Side-chain swaps in a nanobody designed against a DUF5622 protein

The target was a DUF5622 domain-containing protein from Thermoprotei.

Target sequence: MKALIRIVGGAHRIKEIYDSYVKEIKEYNNQIKHTGFYLMPVRKTVKKSRKDPSKVKYNYYYGRYWYLYISTKERGIYVYVGKEKPLESLPDPPKNPLEGVEIIYDGNDILIPEDQFEKVKDLFKGYTSIVEGSKKK

Starting nanobody sequence: QVQLQESGGGLVQPGGSLRLSCAASGFTVSDYYMRWYRQAPGEEREFVAFIIPGDGRTNYADSVKGRFTISRDNGKNTLYLQMNSLKPEDTAVYFCVALVSGGRWSWGQGTQVTVSS

The two are predicted to dock like this:
């Protein structure tokens, strides 16, 4: 188990970093729409607290998640096709500033695995960082 | 030039099976995103099955899942659709479709499948 780093108030910082990128990725996806490919820059999961089920934590995995969208009579299907650009003829996508980082939201705070935080710690200069629980070292 | 030629269609009784083939030229089938679509009279074209290049992961329309299998044979440069437990609603022209350079989907001419007693 790796230690987690709590960034006190860090949720606001993620929004600052990510706003510009979100616009770029939307424009990129519109540019390549005719191929049926779609680049998703983040995956989200939801966790509920065992002690208080009304409390919810969100896990966000930042990266490059390529999908092919297929419209059927019944529904749309997103087929995951990988982390690499699926065709060499596609333009290179905008770089995800948080690529490879897992972020767990806890109210206004965020939690990042220690090894991932070391790669992006300069983005959080000026924020209080707290090392939280590791069960094995 | 990318060319796709379907074959294997025909008349079959309900509950029967058919295997459709799509012979490809101008590219290697295992390196490309490929699909089967179908179109019944008076209907829009409908997705049937998909296979991705490389590891060959597949996906199916809900209406055919468990009955149809998409596959490929690299030695013959051919895409297949094995259709089992056929129903009258499977009656359609079946099209082989490949994603070609430039990000365009290229379509074959189609092969007729008719499921009737």

All structures and outcomes below were computed, and none was confirmed by experiment.

The first candidate carried Tyr33Lys in CDR1, and its predicted affinity was lower than that of the starting design. Tyr33 had packed against target Phe37, Val81 and Pro86. The variant could not be placed reliably, but a charged side chain probably suited this nonpolar patch poorly.

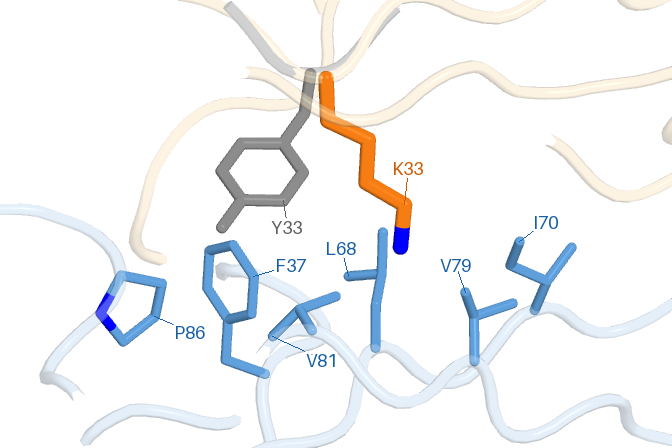
Tyr33Lys overlaid on the earlier pose, with the old side chain gray, the new one orange and target residues, including Phe37, Val81 and Pro86, blue. These views use one predicted model apiece and draw its polar contacts as dashes; a bond that most other predictions lack is treated as absent in the text.

With Gly103Ala in CDR3, modelled binding was essentially unchanged, and the swap was not kept. Gly103 had only grazed target His34, Thr35 and Leu87, so an added methyl group may have mattered little, although the variant's pose was uncertain.

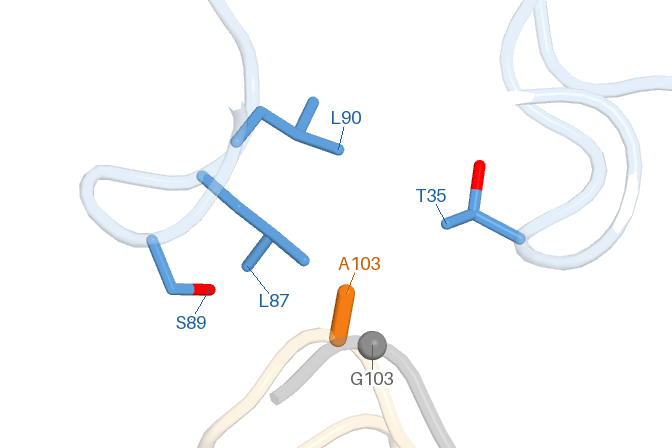
Gly103Ala beside target Thr35, Leu87, Ser89 and Leu90.

Ile52Trp in CDR2 was predicted to be detrimental to binding. Ile52 had made marginal contact with target Val79 and Val81. No dependable pose emerged, but the much larger indole may have been hard to fit beside that strand.

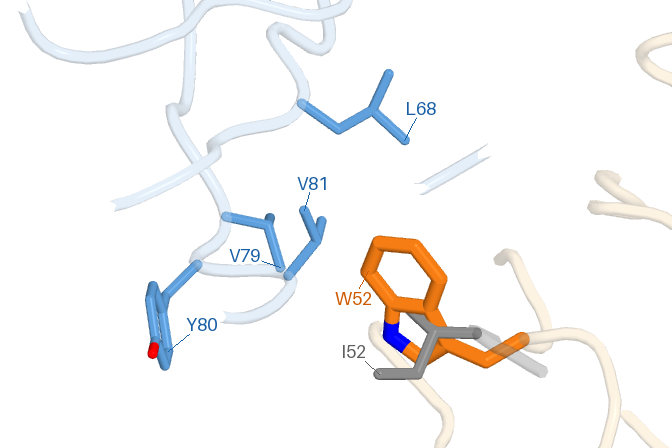
Ile52Trp near target Val79, Tyr80 and Val81.

For the CDR2 pair Phe50Asp and Arg57Ser, computed binding strength was lower than for the working design, still the starting sequence. Phe50 had rested on target Leu68, Ile70 and Val79, while Arg57 had hydrogen-bonded to the backbone of target Tyr80. A charge on the hydrophobic patch or the loss of that bond could have been responsible, but the swaps were not separated and the new pose was unresolved.

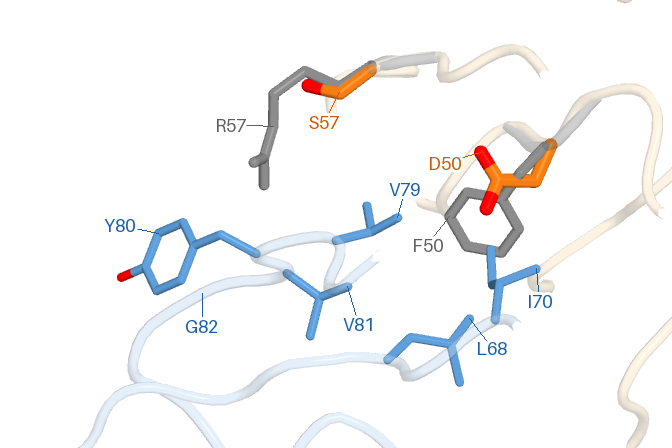
Phe50Asp and Arg57Ser overlaid on the earlier pose, with target Leu68, Ile70, Val79 and Tyr80.

With Arg57Trp, predicted binding went down. The new contacts were uncertain, but a rigid ring plausibly could not reproduce the flexible arginine's hydrogen bond to the backbone of target Tyr80.

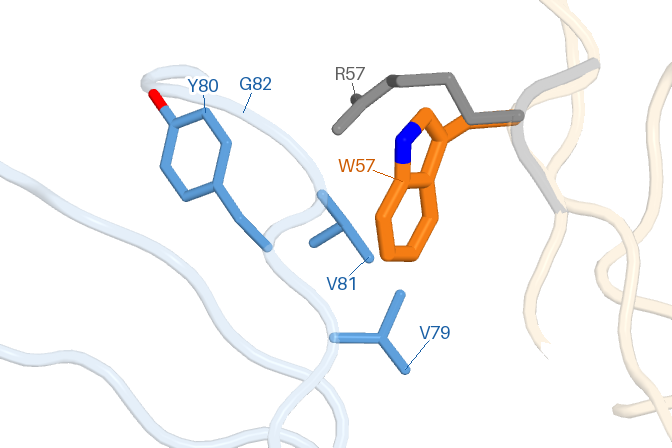
Arg57Trp overlaid on the earlier pose, along target Val79 to Gly82.

The Gly102Ser candidate, altered in CDR3, had lower predicted affinity than the working design. Gly102 had merely brushed target His34 and Ser89, and the variant lacked a reliable pose, so the contacts did not explain the loss.

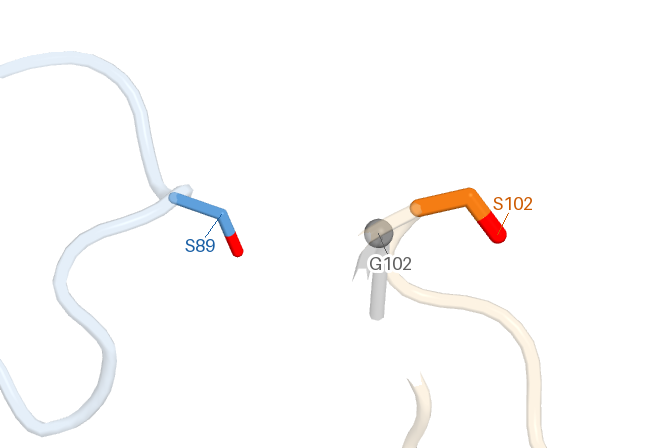
Gly102Ser beside target Ser89.

With Tyr33Phe, modelled binding was impaired. The swap preserved the ring that had met target Phe37, Val81 and Pro86 and removed only its hydroxyl. This suggested a role for the hydroxyl, although no partner for it was identified and the variant's placement was uncertain.

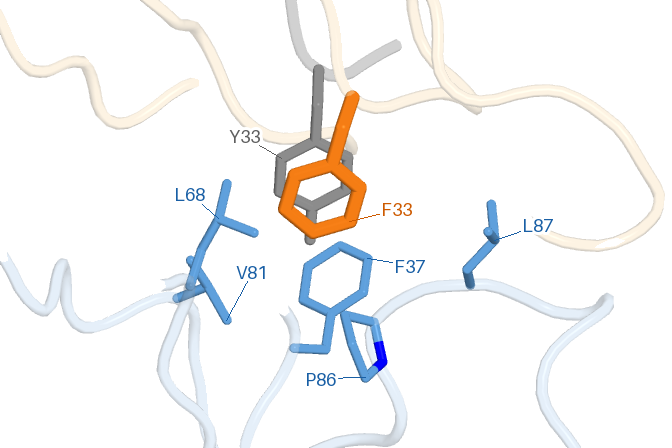
Tyr33Phe among target Phe37, Leu68, Val81 and Pro86.

Phe50Leu was predicted to be strongly beneficial, and this candidate became the working design. Leu50 met the same target residues as the phenylalanine, namely Leu68, Ile70 and Val79. Elsewhere, binder Tyr33 gained packing against target Leu68, and binder Glu46 stopped packing against target Lys73. The smaller, more flexible side chain probably fitted these strands better while keeping the contact hydrophobic.

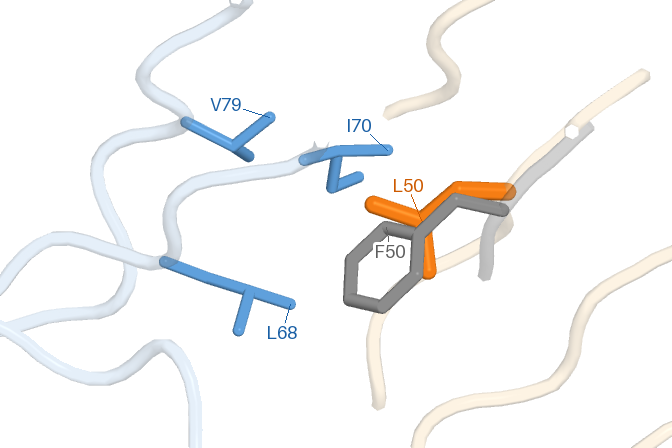
Phe50Leu against target Leu68, Ile70 and Val79.

When Tyr33Lys was made on the Leu50 background, computed binding strength was far lower than for the working design. Tyr33 had been lying against target Phe37, Leu68 and Val81, and the lysine variant again had no trustworthy pose. The likely cause was the exchange of a broad ring for a charge in nonpolar surroundings.

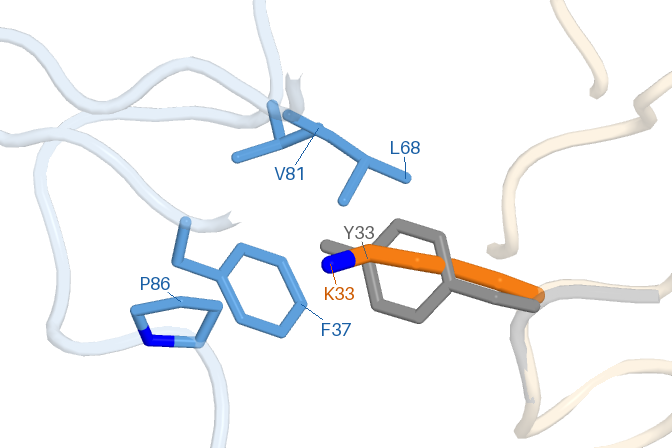
Tyr33Lys overlaid on the earlier pose, with target Phe37, Leu68, Val81 and Pro86.

With Asn59Val in CDR2, predicted binding went up, and the swap joined Leu50 in the working design. Asn59 had packed only against target Val79, whereas valine also reached target Ile70 and Ile77, an aliphatic cluster that presumably preferred it to a polar amide. Binder Leu50 lost contact with target Val79, but binder Tyr32 and Leu99 gained packing against target Leu87 and Thr35, respectively, and binder Trp105 gained a hydrogen bond to the backbone of target His34.

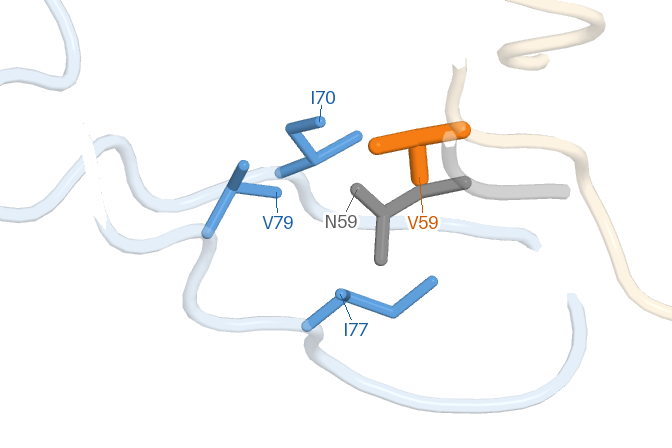
Asn59Val with target Ile70, Ile77 and Val79.

The candidate combining Leu50Tyr and Gly103Ala had lower predicted affinity than the working design. Tyr50 retained the packing against target Leu68 and Ile70, and the Ala103 backbone formed hydrogen bonds to target His34 and Ser89. However, binder Val59 lost target Val79, and binder Ser63 lost a hydrogen bond to target Glu74. The return of a bulky ring at position 50 was a plausible cause, though neither swap was tested alone on this background.

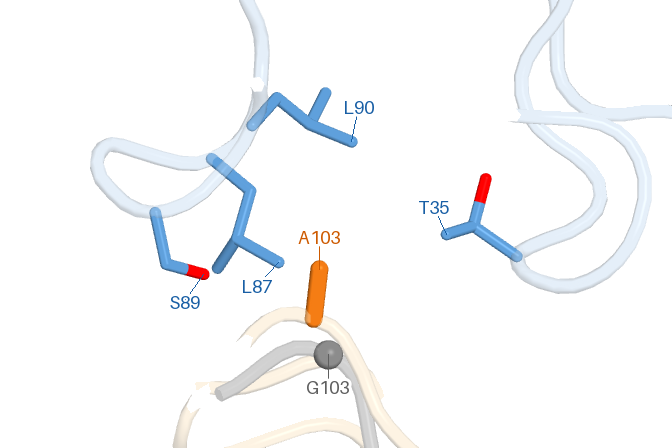
Gly103Ala with target Thr35, Leu87, Ser89 and Leu90.

With Tyr32His in CDR1, modelled binding was about the same, and the tyrosine was retained. Tyr32 had leaned on target Leu87, whereas histidine found no steady partner. Other contacts shifted in both directions, with binder Leu50 regaining target Val79 and binder Leu99 losing target Thr35. The packing at position 32 therefore appeared dispensable.

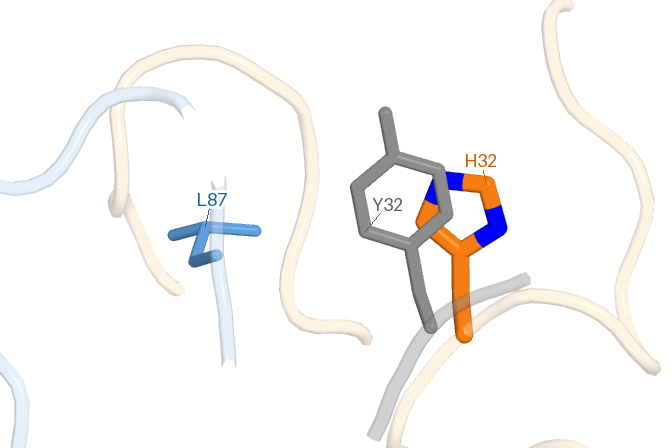
Tyr32His beside target Leu87.

The reversion Leu50Phe was predicted to be detrimental. Both side chains packed against target Leu68 and Ile70, but the surroundings rearranged. Among other changes, binder Tyr33 gave up target Leu68 while binder Trp105 gained it, and binder Tyr32 lost target Leu87. This single swap supported the inference that leucine seated the interface better than an aromatic ring did.

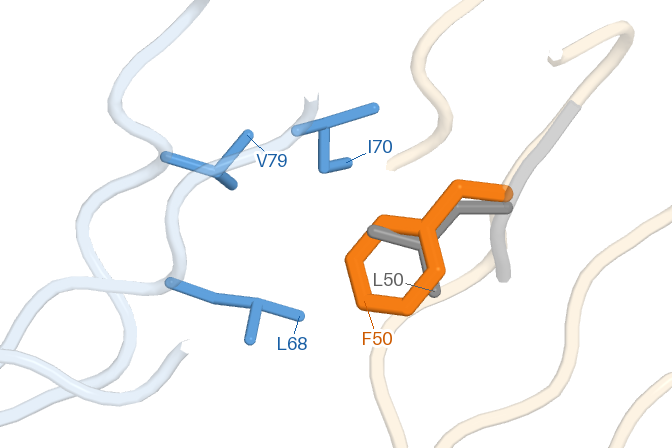
Leu50Phe against target Leu68, Ile70 and Val79.

For Leu99Lys in CDR3, computed binding strength fell far below that of the working design. Leu99 had nestled among target Thr35, Phe37 and Leu87. The variant could not be positioned with confidence, but burying a charge in this largely nonpolar site would probably have been costly.

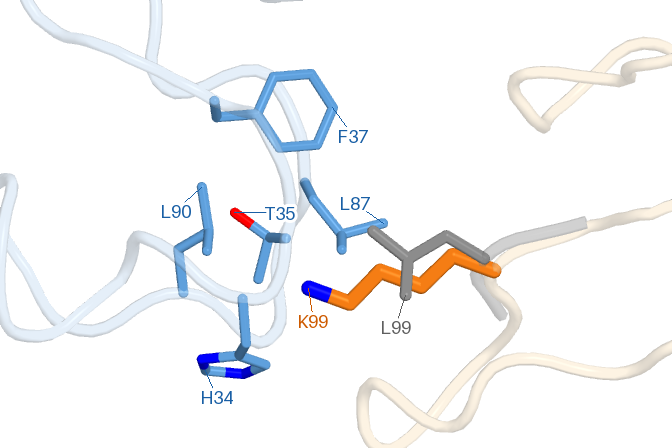
Leu99Lys overlaid on the earlier pose, with target Thr35, Phe37 and Leu87.

With Arg35Leu in CDR1, predicted binding stayed roughly where it was, and the swap was not carried forward. The arginine had scarcely reached target Leu68, and the leucine only skimmed target Ile70. Gains elsewhere, such as binder Leu99 meeting target Leu68, may have offset losses, such as binder Tyr33 leaving that same residue.

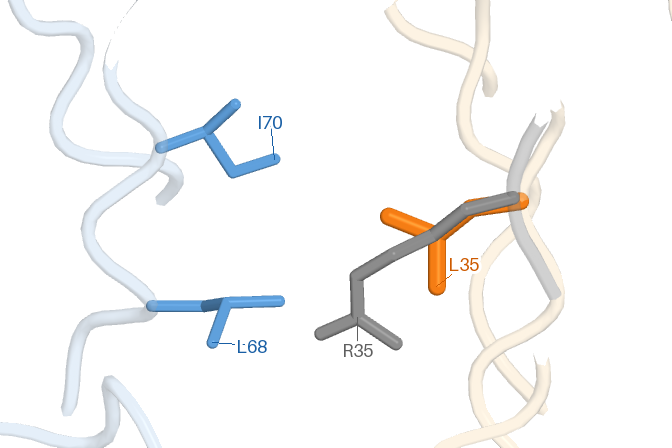
Arg35Leu near target Leu68 and Ile70.

The Val59Ile candidate had about the same predicted affinity as the working design, which kept its valine. Ile59 held target Val79 but not target Ile70 or Ile77, and binder Leu50 lost its packing against target Leu68 and Ile70. These sparser contacts did not explain the level outcome, and nonpolar character at position 59 may have mattered more than the exact partners.

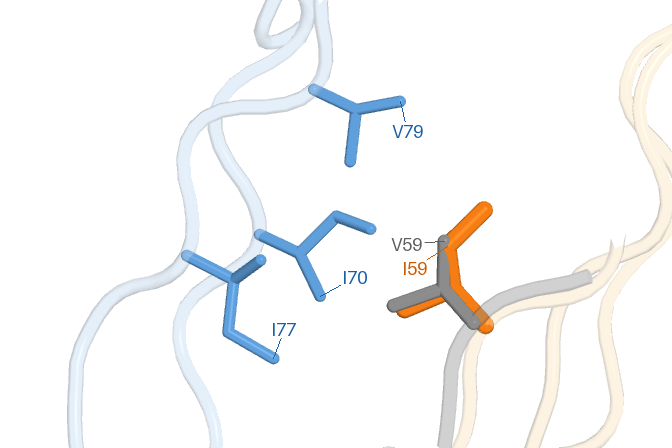
Val59Ile with target Ile70, Ile77 and Val79.

With Gly102Phe and Gly103Tyr together, modelled binding was improved, and both swaps were kept. The glycines had hardly engaged the target. Phe102 packed against Ile32, His34 and Thr35 of a target helix and Ser89, Leu90 and Pro91 of a target loop, and its backbone hydrogen-bonded to target His34 and Ser89. Tyr103 made no persistent contact, and binder Leu99 lost target Phe37. The ring spanning helix and loop offered a plausible explanation, but without single swaps the gain could be assigned only to the pair.

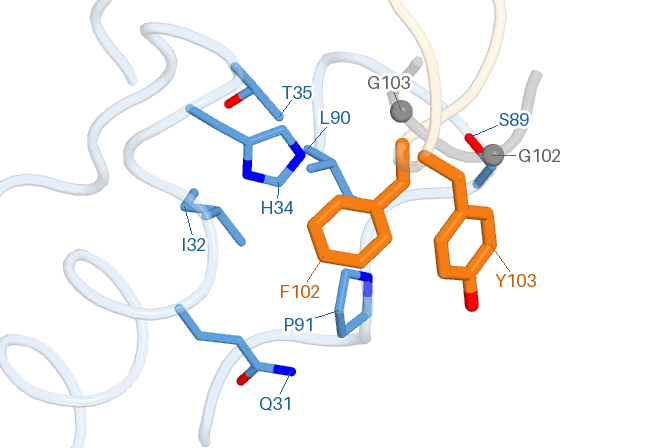
Gly102Phe and Gly103Tyr, with the old binder overlaid on the new pose, beside target Ile32, His34, Thr35, Ser89, Leu90 and Pro91.

This candidate was the best overall. It carried Phe50Leu, Asn59Val, Gly102Phe and Gly103Tyr, had a confidently modelled interface, and was predicted to bind far better than the starting design.

Final nanobody sequence: QVQLQESGGGLVQPGGSLRLSCAASGFTVSDYYMRWYRQAPGEEREFVALIIPGDGRTVYADSVKGRFTISRDNGKNTLYLQMNSLKPEDTAVYFCVALVSFYRWSWGQGTQVTVSS

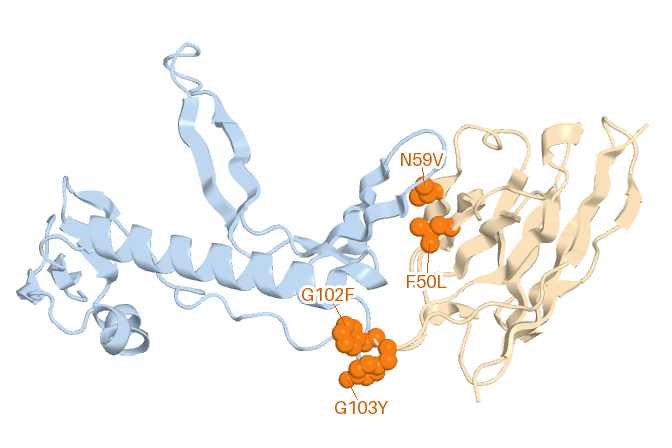
The final complex, with the target pale blue, the binder pale orange and the side chains that differ from the start shown as orange spheres.

Taken together, the predictions favored a binder that covered the target's hydrophobic strands with nonpolar side chains of suitable size. At binder position 50, facing target Leu68 and Ile70, they preferred leucine to phenylalanine. At position 59, near target Ile70, Ile77 and Val79, they preferred valine to asparagine, with isoleucine doing about as well as valine. They also favored keeping Tyr33 against target Phe37, Leu68, Val81 and Pro86, Leu99 against target Thr35 and Leu87, and Arg57 at the backbone of target Tyr80. In CDR3 they favored Phe102 paired with Tyr103, the former bridging the target's helix and loop.

The modelled interface also included contacts that no swap tested. Binder Phe47 lay on target Ile70 and Thr72, binder Trp105 engaged target His34 and Thr35, and salt bridges joined binder Glu43 and Glu46 to target Lys73 and binder Asp62 to target Arg75. The predictions weighed most heavily against lysine at binder positions 33 and 99, and also against removing the Tyr33 hydroxyl, placing tryptophan at position 52 or 57, or placing serine at position 102.